Student: What is the starting design, and how does it sit on its target?

The target is an XVIPCD domain-containing protein from Xanthomonas campestris pv. translucens: MHQQCVAGTQALDRQLGRSPDAASACMAASLTDLAARSGLERVDRVLLSEGGRNAQAGERVFVVQGDPKDPDHRWAQMPTDEAVHTPVAQSFERLAEFDQQQALAQTQQAAMQQEVQQQAQRQGAV

The binder is a nanobody: QVQLVESGGGLVQVGGSLRLSCVVSGSISDNYYAGWYRQAPGKRREMVADIANDGYAAYAGSVKGRFTISRDNAKKTSYLQMNNVKPEDTGVYYCRLQNPPIYWGQGTQVTVSS

In silico complex, binder last:
């Protein structure tokens, strides 16, 4: 996922005529954390928001899984300013904490399912 | 289990207004993205509006300035305010929720008559 966010951020930099810099690294890490916490399995695109009556262009950054026009796409967003200013280490610490919480929840769910299945086997064996 | 129930659909005259509601029932985290999609006969389901967990809203170009998506997190409800409706707005409107799986409502019919 992180490499996909790096590639998407590099594509965005090229579209904007920018060279990759520290802000690009911060964004790629922030978007990796965002995508994981939002349940994306991959990042196919990194996009900036379009301008509108109540918003400036580029105010938000998006990660998209799939085609944005496909109703089965997944997406997530965050403020661009936050994405480029959150330190890389902070984004990965947050991601590591999220991954640890998910691993614990999966372990607890598996233990509960095993307990239910063992109880069903014991009841069926009698 | 999560269920989405749409309401507020019906017949509306060109230039009129209609408000759709989508209520989320069941156990779900507060960190979800909501949306409204529509499908006209013989066409694919298309995005009308999406709203993020922090209230940031995005719209299809065909509805910008006419439709407004909003959400009430306390009621786990999303709304689509449809103003100045046009014949091309006719279709079945589906509530969409992303968390992390995608959930769909059963749809509500909107018919714009002249």
């Amino acid at each position: 996922m992180h490499q996909q966010c790096v590639a998407g951020t590099q594509a965005l930099d090229r579209q904007l005529g920018r060279s990759p810099d520290a802000a690009s690294a911060c964004m790629a890490a922030s978007l990796t954390d965002l995508a994981a916490r939002s349940g994306l399995e991959r990042v196919d695109r990194v996009l900036l928001s379009e301008g509108g009556r109540n918003a400036q262009a580029g105010e938000r950054v998006f990660v998209v899984q799939g085609d944005p026009k496909d109703p089965d796409h997944r997406w997530a967003q965050m403020p661009t300013d936050e994405a480029v200013h959150t330190p890389v280490a902070q984004s990965f610490e947050r991601l590591a904490e999220f991954d640890q919480q998910q691993a614990l929840a999966q372990t607890q769910q598996a233990a509960m399912q095993q307990e239910v299945q063992q109880q069903a086997q014991r009841q069926g064996a009698v | 289990q999560v269920q989405l129930v749409e309401s507020g659909g019906g017949l509306v005259q060109v230039g009129g207004s209609l408000r759709l509601s989508c209520v989320v029932s069941g156990s779900i985290s507060d960190n979800y993205y909501a949306g409204w999609y529509r499908q006209a006969p013989g066409k694919r389901r298309e995005m009308v509006a999406d709203i993020a967990n922090d209230g940031y809203a995005a719209y299809a170009g065909s509805v910008k300035g006419r439709f407004t998506i909003s959400r009430d997190n306390a009621k786990k409800t999303s709304y689509l305010q449809m103003n100045n409706v046009k014949p091309e707005d006719t279709g079945v409107y589906y509530c969409r929720l992303q968390n992390p799986p995608i959930y769909w409502g059963q749809g509500t019919q909107v018919t714009v008559s002249s």

Tutor: Structures and outcomes here are computed, not measured, with each effect judged by comparing modelled interfaces. Numbering is sequential along each chain. The nanobody's CDR1 and CDR2 cover target strand residues Arg60, Phe62 and Trp75 to Gln77. CDR3 follows the target from Pro71 to Trp75, while framework Tyr37 and Trp104 rest on target Pro71. Every edit is to the binder, and each mutant is compared with the template, the best design so far.

Student: What does Y33W/Y56K do? Tyr33 in CDR1 lies against target Trp75 and Ala76 and hydrogen-bonds to the Gln77 backbone. Tyr56 in CDR2 covers target Arg60, Phe62 and Gln77.

Tutor: Predicted binding is greatly reduced, and no reliable pose emerges. Tryptophan lacks tyrosine's hydroxyl, and lysine brings positive charge toward Arg60; either could be responsible.

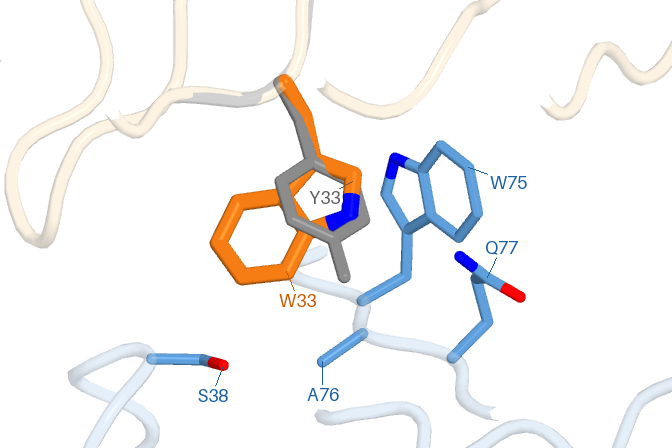
Y33W overlaid on the template's pose near target Trp75 and Gln77, with old side chains gray, new ones orange and target residues blue. Only one of the repeated predictions is pictured each time, with dashes for its possible hydrogen bonds; the text goes by what most predictions agree on, which may be fewer bonds.

Student: And Y33L/I51L/Y56S? It replaces the same tyrosines, plus CDR2's Ile51, which grazes target Trp75.

Tutor: The calculation strongly disfavors it and cannot place the binder with confidence. Losing both rings probably leaves the strands poorly covered.

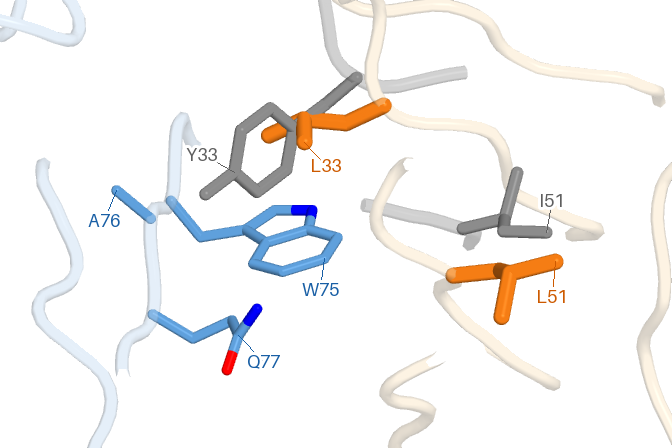
Y33L and I51L beside target Trp75, Ala76 and Gln77.

Student: What about D50Q/R96K/Q98P? Asp50 in CDR2 touches target Trp75. In CDR3, Arg96 hydrogen-bonds to the target backbone at Pro71 and His73, and Gln98 at Trp75, while also leaning on Arg74.

Tutor: Predicted affinity falls steeply, with no dependable pose. Lysine is shorter than arginine and proline cannot donate hydrogen bonds, so those backbone links may fail.

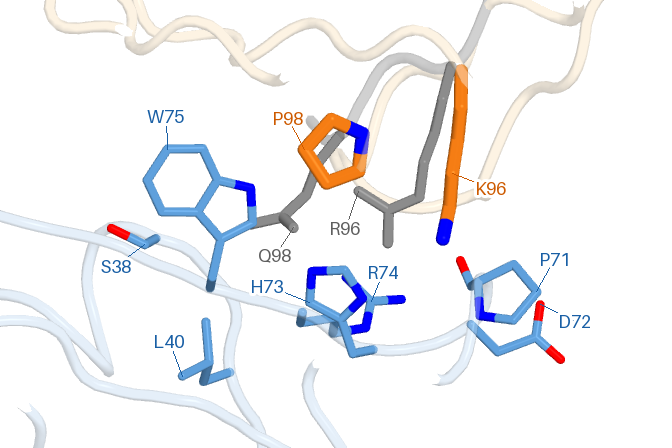
R96K and Q98P overlaid on the template's pose along target Pro71 to Trp75.

Student: Y33G/R96K/I102M changes Tyr33 and Arg96 again, along with Ile102, which sits in CDR3 against target Asp72 and Arg74.

Tutor: It is predicted to diminish binding severely, and the pose is uncertain. Disturbing hydrogen bonds in both CDR1 and CDR3 is a plausible cause.

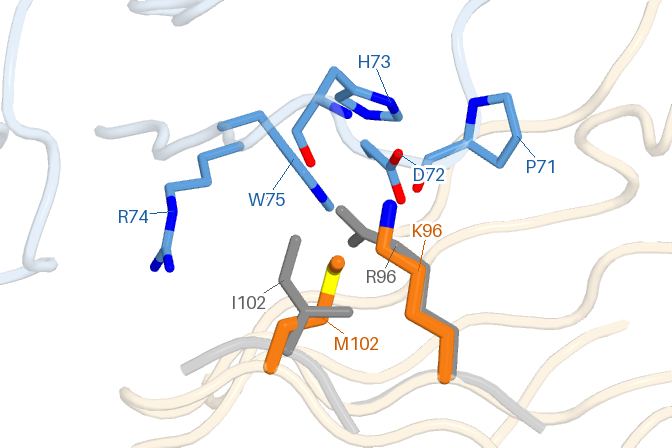
R96K and I102M overlaid on the template's pose near target Asp72 and Arg74.

Student: How does D50E/I51S fare, at the two CDR2 positions beside target Trp75?

Tutor: Predicted binding is essentially unchanged, so the template stays. Glu50 still touches Trp75 and Ser51 still grazes it. Binder Tyr56 now reaches Trp75 too, and Trp104 hydrogen-bonds to target Asp72. These positions seem to have some latitude.

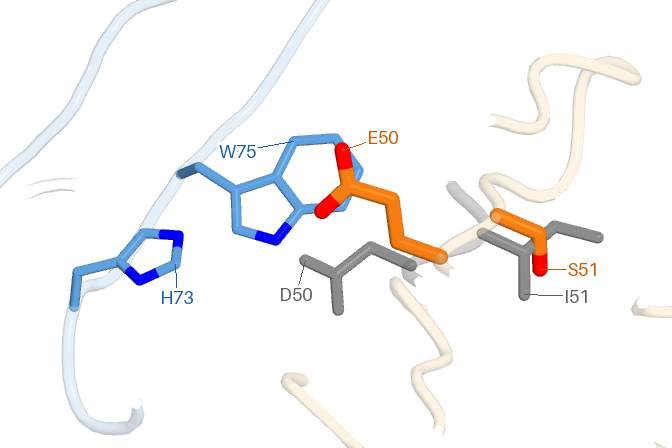
D50E and I51S near target His73 and Trp75.

Student: Y33T/P100N pairs the CDR1 tyrosine with Pro100 in CDR3, which rests on target Gly39 and bonds through its backbone to Arg74.

Tutor: This is disfavored by the calculation. Thr33 keeps only Trp75, Asn100 hardly engages, and binder Ala52 leaves Gln77. New hydrogen bonds to target Arg37, Ser38 and Trp75 apparently do not compensate. Threonine's hydroxyl is probably too short-armed to replace tyrosine's.

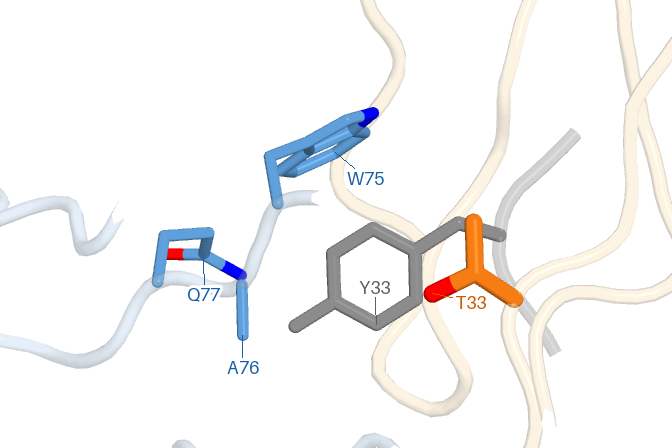
Y33T beside target Trp75, Ala76 and Gln77.

Student: And Y33F/R96H/P101E? Besides those two hydrogen-bonding residues, it changes CDR3's Pro101, which only brushes target Arg74.

Tutor: Predicted affinity falls sharply, leaving no trustworthy pose. Phenylalanine has no hydroxyl and histidine lacks arginine's reach, though neither can be singled out.

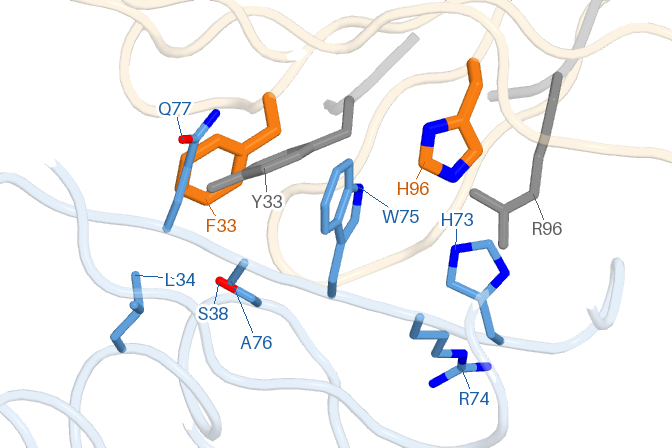
Y33F and R96H near target His73 to Gln77.

Student: What of A57T? Ala57 in CDR2 has no stable contact with the target.

Tutor: Predicted binding is improved, and this mutant becomes the template. Thr57 makes no stable contact either. Trp104 gains the hydrogen bond to target Asp72, but that also appeared with D50E/I51S to no benefit, so the contacts do not explain the gain.

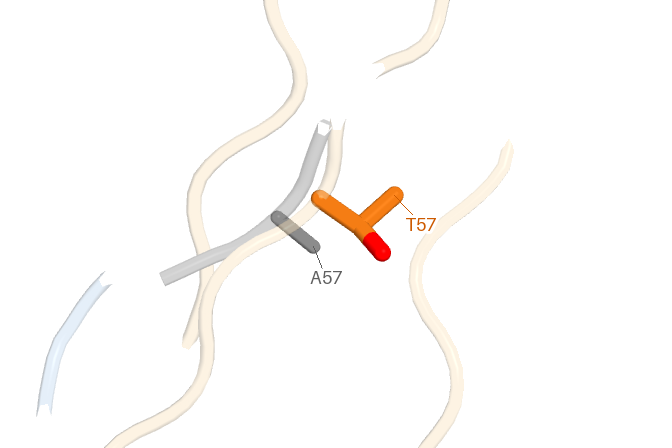
A57T, with no target residue close enough to draw.

Student: Y56F/P101G alters the ring over target Arg60, Phe62 and Gln77, and the proline skimming Arg74.

Tutor: The pair is predicted to boost binding, and both edits join the template. Phe56 keeps the same partners, Gly101 stays peripheral, and binder Tyr33 adds packing against Gln77. The hydroxyl at 56 seems dispensable, though the gain could come from a more flexible CDR3.

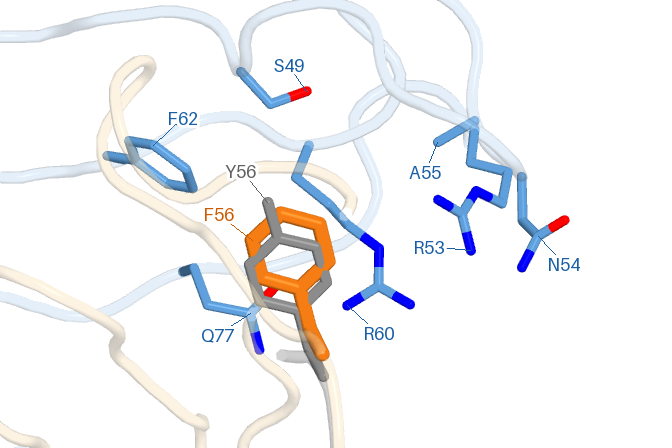
Y56F among target Arg60, Phe62 and Gln77.

Student: What about D54R/F56L/I102L? Asp54 in CDR2 forms a salt bridge with target Arg60 and a hydrogen bond with Gln77. Phe56 covers those same residues and Phe62, and Ile102 meets Asp72 and Arg74.

Tutor: Predicted binding is drastically reduced, with no convincing pose. Arginine facing Arg60 would turn attraction into repulsion, and the lost ring may add to that.

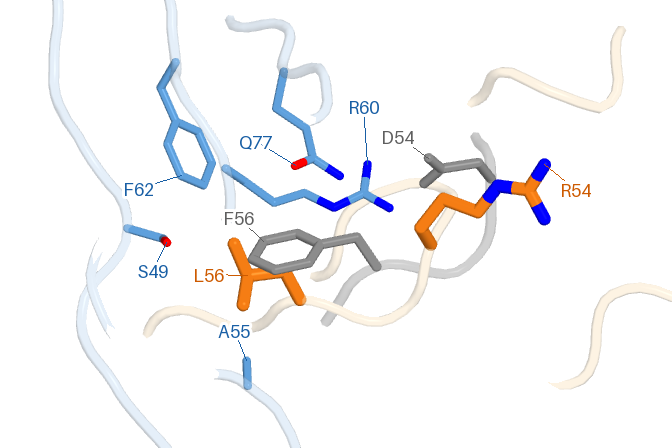
D54R and F56L near target Arg60, Phe62 and Gln77.

Student: A52P/R96Y/I102L changes Arg96 and Ile102 along the target's Pro71 to Arg74 stretch, plus CDR2's Ala52, which touches Gln77.

Tutor: The calculation heavily disfavors it, and the binder's placement is unresolved. Tyrosine probably cannot reproduce arginine's backbone bonds, and proline may distort CDR2.

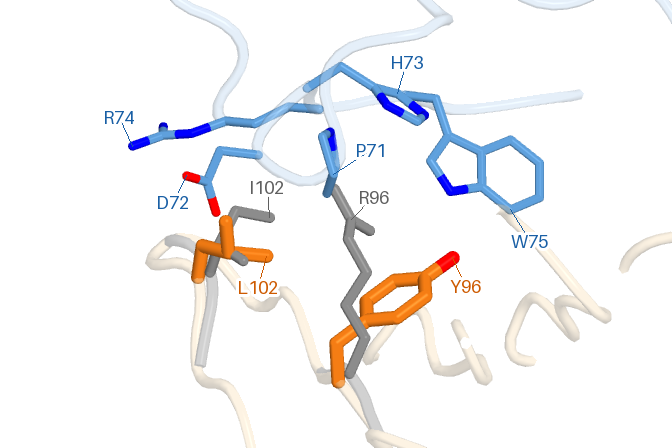
R96Y and I102L overlaid on the template's pose along target Pro71 to Trp75.

Student: And R96K/Q98F, at the CDR3 side chains that bond to the target backbone at Pro71, His73 and Trp75?

Tutor: Predicted affinity falls a long way, again without a credible pose. Phenylalanine cannot replace glutamine's hydrogen bond, and lysine may be a poor substitute for arginine's forked tip.

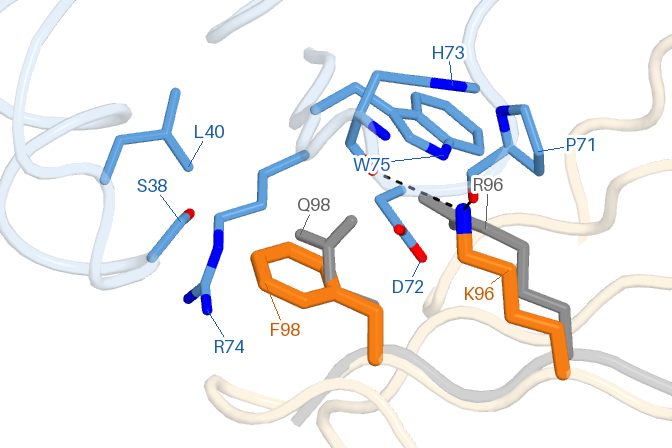
R96K and Q98F near target Pro71 to Trp75.

Student: Y33P/A52G replaces two residues touching target Gln77, with Tyr33 also on Trp75 and Ala76.

Tutor: Predicted binding is reduced. Pro33 retains only Trp75, which Gly52 merely grazes. Binder Pro100 regains its backbone bond to Arg74, but releasing Gln77 probably costs more.

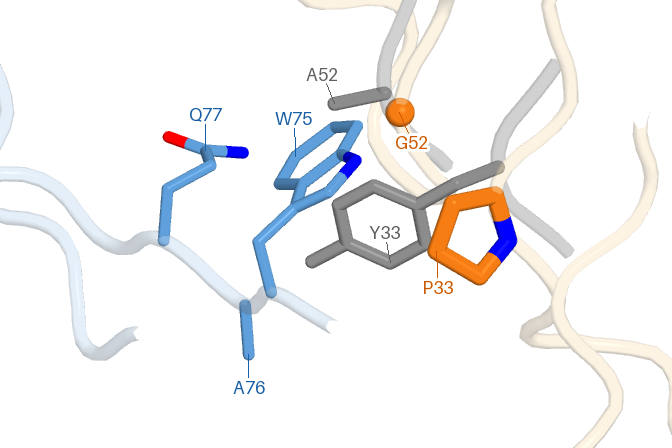
Y33P and A52G beside target Trp75, Ala76 and Gln77.

Student: What does P100L do alone? Pro100 rests on target Gly39.

Tutor: It is predicted to diminish binding. Leu100 leaves Gly39 and bonds through its backbone to Arg74, while binder Gln98 bonds to the target's Ser38 backbone. Tyr33 loses its packing on Gln77 and Trp104 its bond to Asp72, suggesting a small, unhelpful shift in the pose.

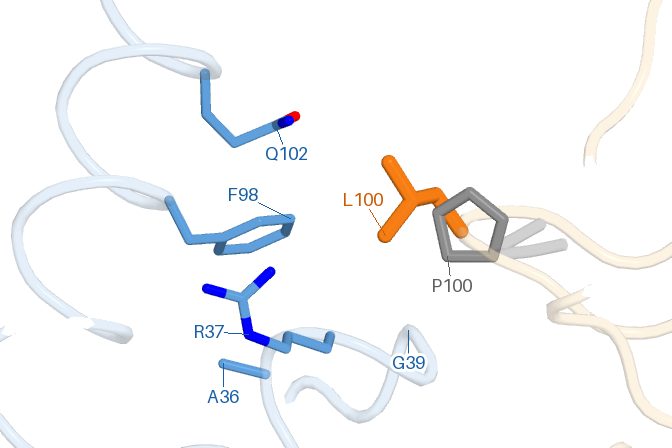
P100L near target Gly39 and Phe98, with the old binder overlaid on the new pose.

Student: N31Q/P100K/G101E changes that proline, Gly101 beside target Arg74, and CDR1's Asn31, which brushes target Arg37.

Tutor: Predicted affinity falls. Gln31 has no lasting contact, Lys100 trades Gly39 for the backbone bond to Arg74, and Trp104 lets go of Asp72. Glu101 forms no salt bridge with Arg74, so the added charges seem to earn little.

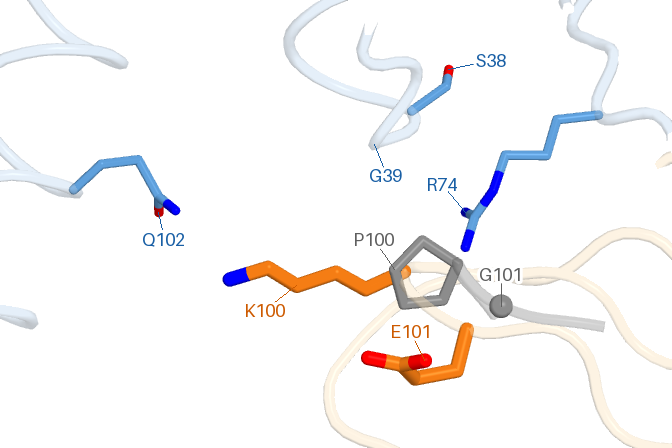
P100K and G101E near target Gly39 and Arg74.

Student: How about N53D/F56I in CDR2? Asn53 skims target Gln77, and Phe56 lies over Arg60, Phe62 and Gln77.

Tutor: It is strongly disfavored by the calculation. Asp53 remains marginal, while Ile56 keeps those partners and adds target Asn54. Binder Ala52 gains Trp75, but Trp104 loses its Asp72 bond. A branched side chain may fit less well than a flat ring, although the new charge could also matter.

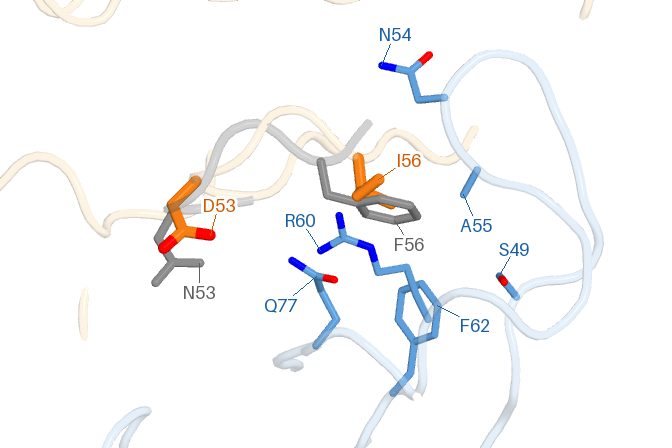
N53D and F56I near target Arg60, Phe62 and Gln77.

Student: And A58L/P100L/I102L? Ala58 in CDR2 makes no regular contact, Pro100 sits on target Gly39, and Ile102 on Asp72 and Arg74.

Tutor: Predicted binding is improved, and all three enter the template. Leu58 reaches target Phe62 and Trp75. Leu100 meets target Phe98 and bonds through its backbone to Arg74, while Leu102 keeps only Asp72. Binder Gln98 gains the Ser38 backbone bond, and Tyr33 loses its packing on Gln77. Since P100L alone is disfavored, Leu58 covering the aromatic patch is a plausible source of the gain, but it is never tested separately.

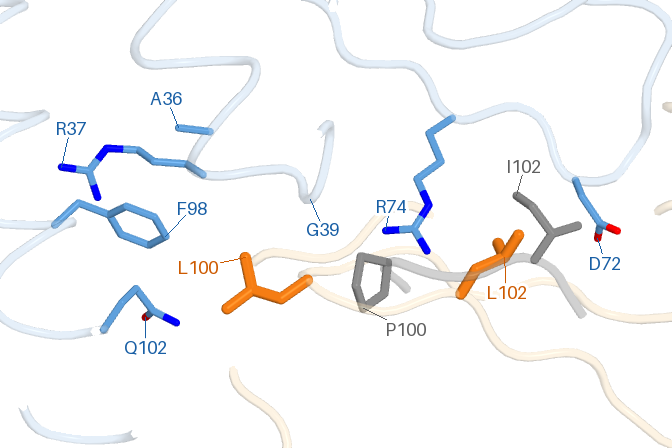
P100L and I102L near target Asp72, Arg74 and Phe98.

Student: What about Y33W by itself? Tyr33 still lies on target Trp75 and Ala76 and bonds to the Gln77 backbone.

Tutor: Predicted affinity falls markedly. Trp33 packs against all three residues, but the hydrogen bond is gone. This suggests that tyrosine's precisely placed hydroxyl matters more than bulk, which fits every replacement tried here.

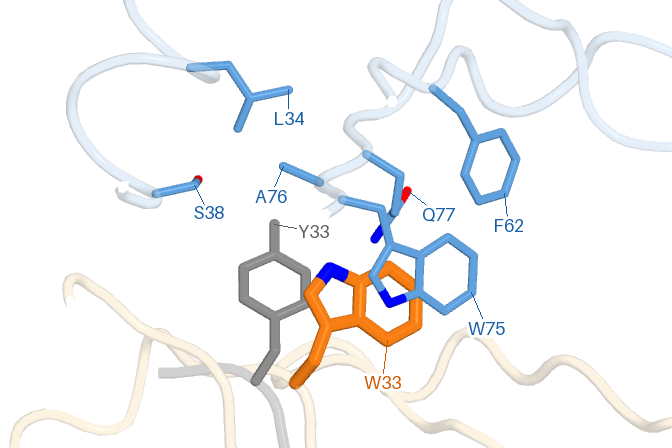
Y33W beside target Trp75, Ala76 and Gln77.

Student: Which design is best overall?

Tutor: The one carrying Y56F/A57T/A58L/P100L/P101G/I102L. Its predicted binding is greatly improved over the start, and its interface is modelled with confidence.

Its sequence is: QVQLVESGGGLVQVGGSLRLSCVVSGSISDNYYAGWYRQAPGKRREMVADIANDGFTLYAGSVKGRFTISRDNAKKTSYLQMNNVKPEDTGVYYCRLQNLGLYWGQGTQVTVSS

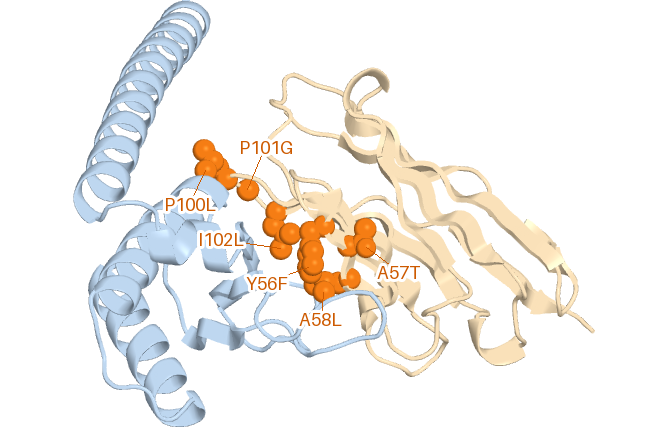
The final complex, with the target pale blue, the binder pale orange and the changed side chains as orange spheres.

Student: So what does this target want from a binder?

Tutor: The predictions favor hydrogen bonds to its exposed backbone, from binder Tyr33 to Gln77, Arg96 to Pro71 and His73, and Gln98 to Trp75 and Ser38. They also favor an acid at binder 54 facing target Arg60, an aromatic ring at 56, and leucine at 58 over target Phe62 and Trp75. Threonine at 57 helps for unclear reasons, and leucine at 100 is favored only in combination.

They argue against replacing Tyr33, Arg96 or Gln98, putting positive charge near target Arg60, or giving up the ring at 56. Of these warnings, only the one for Tyr33 rests on an isolated edit.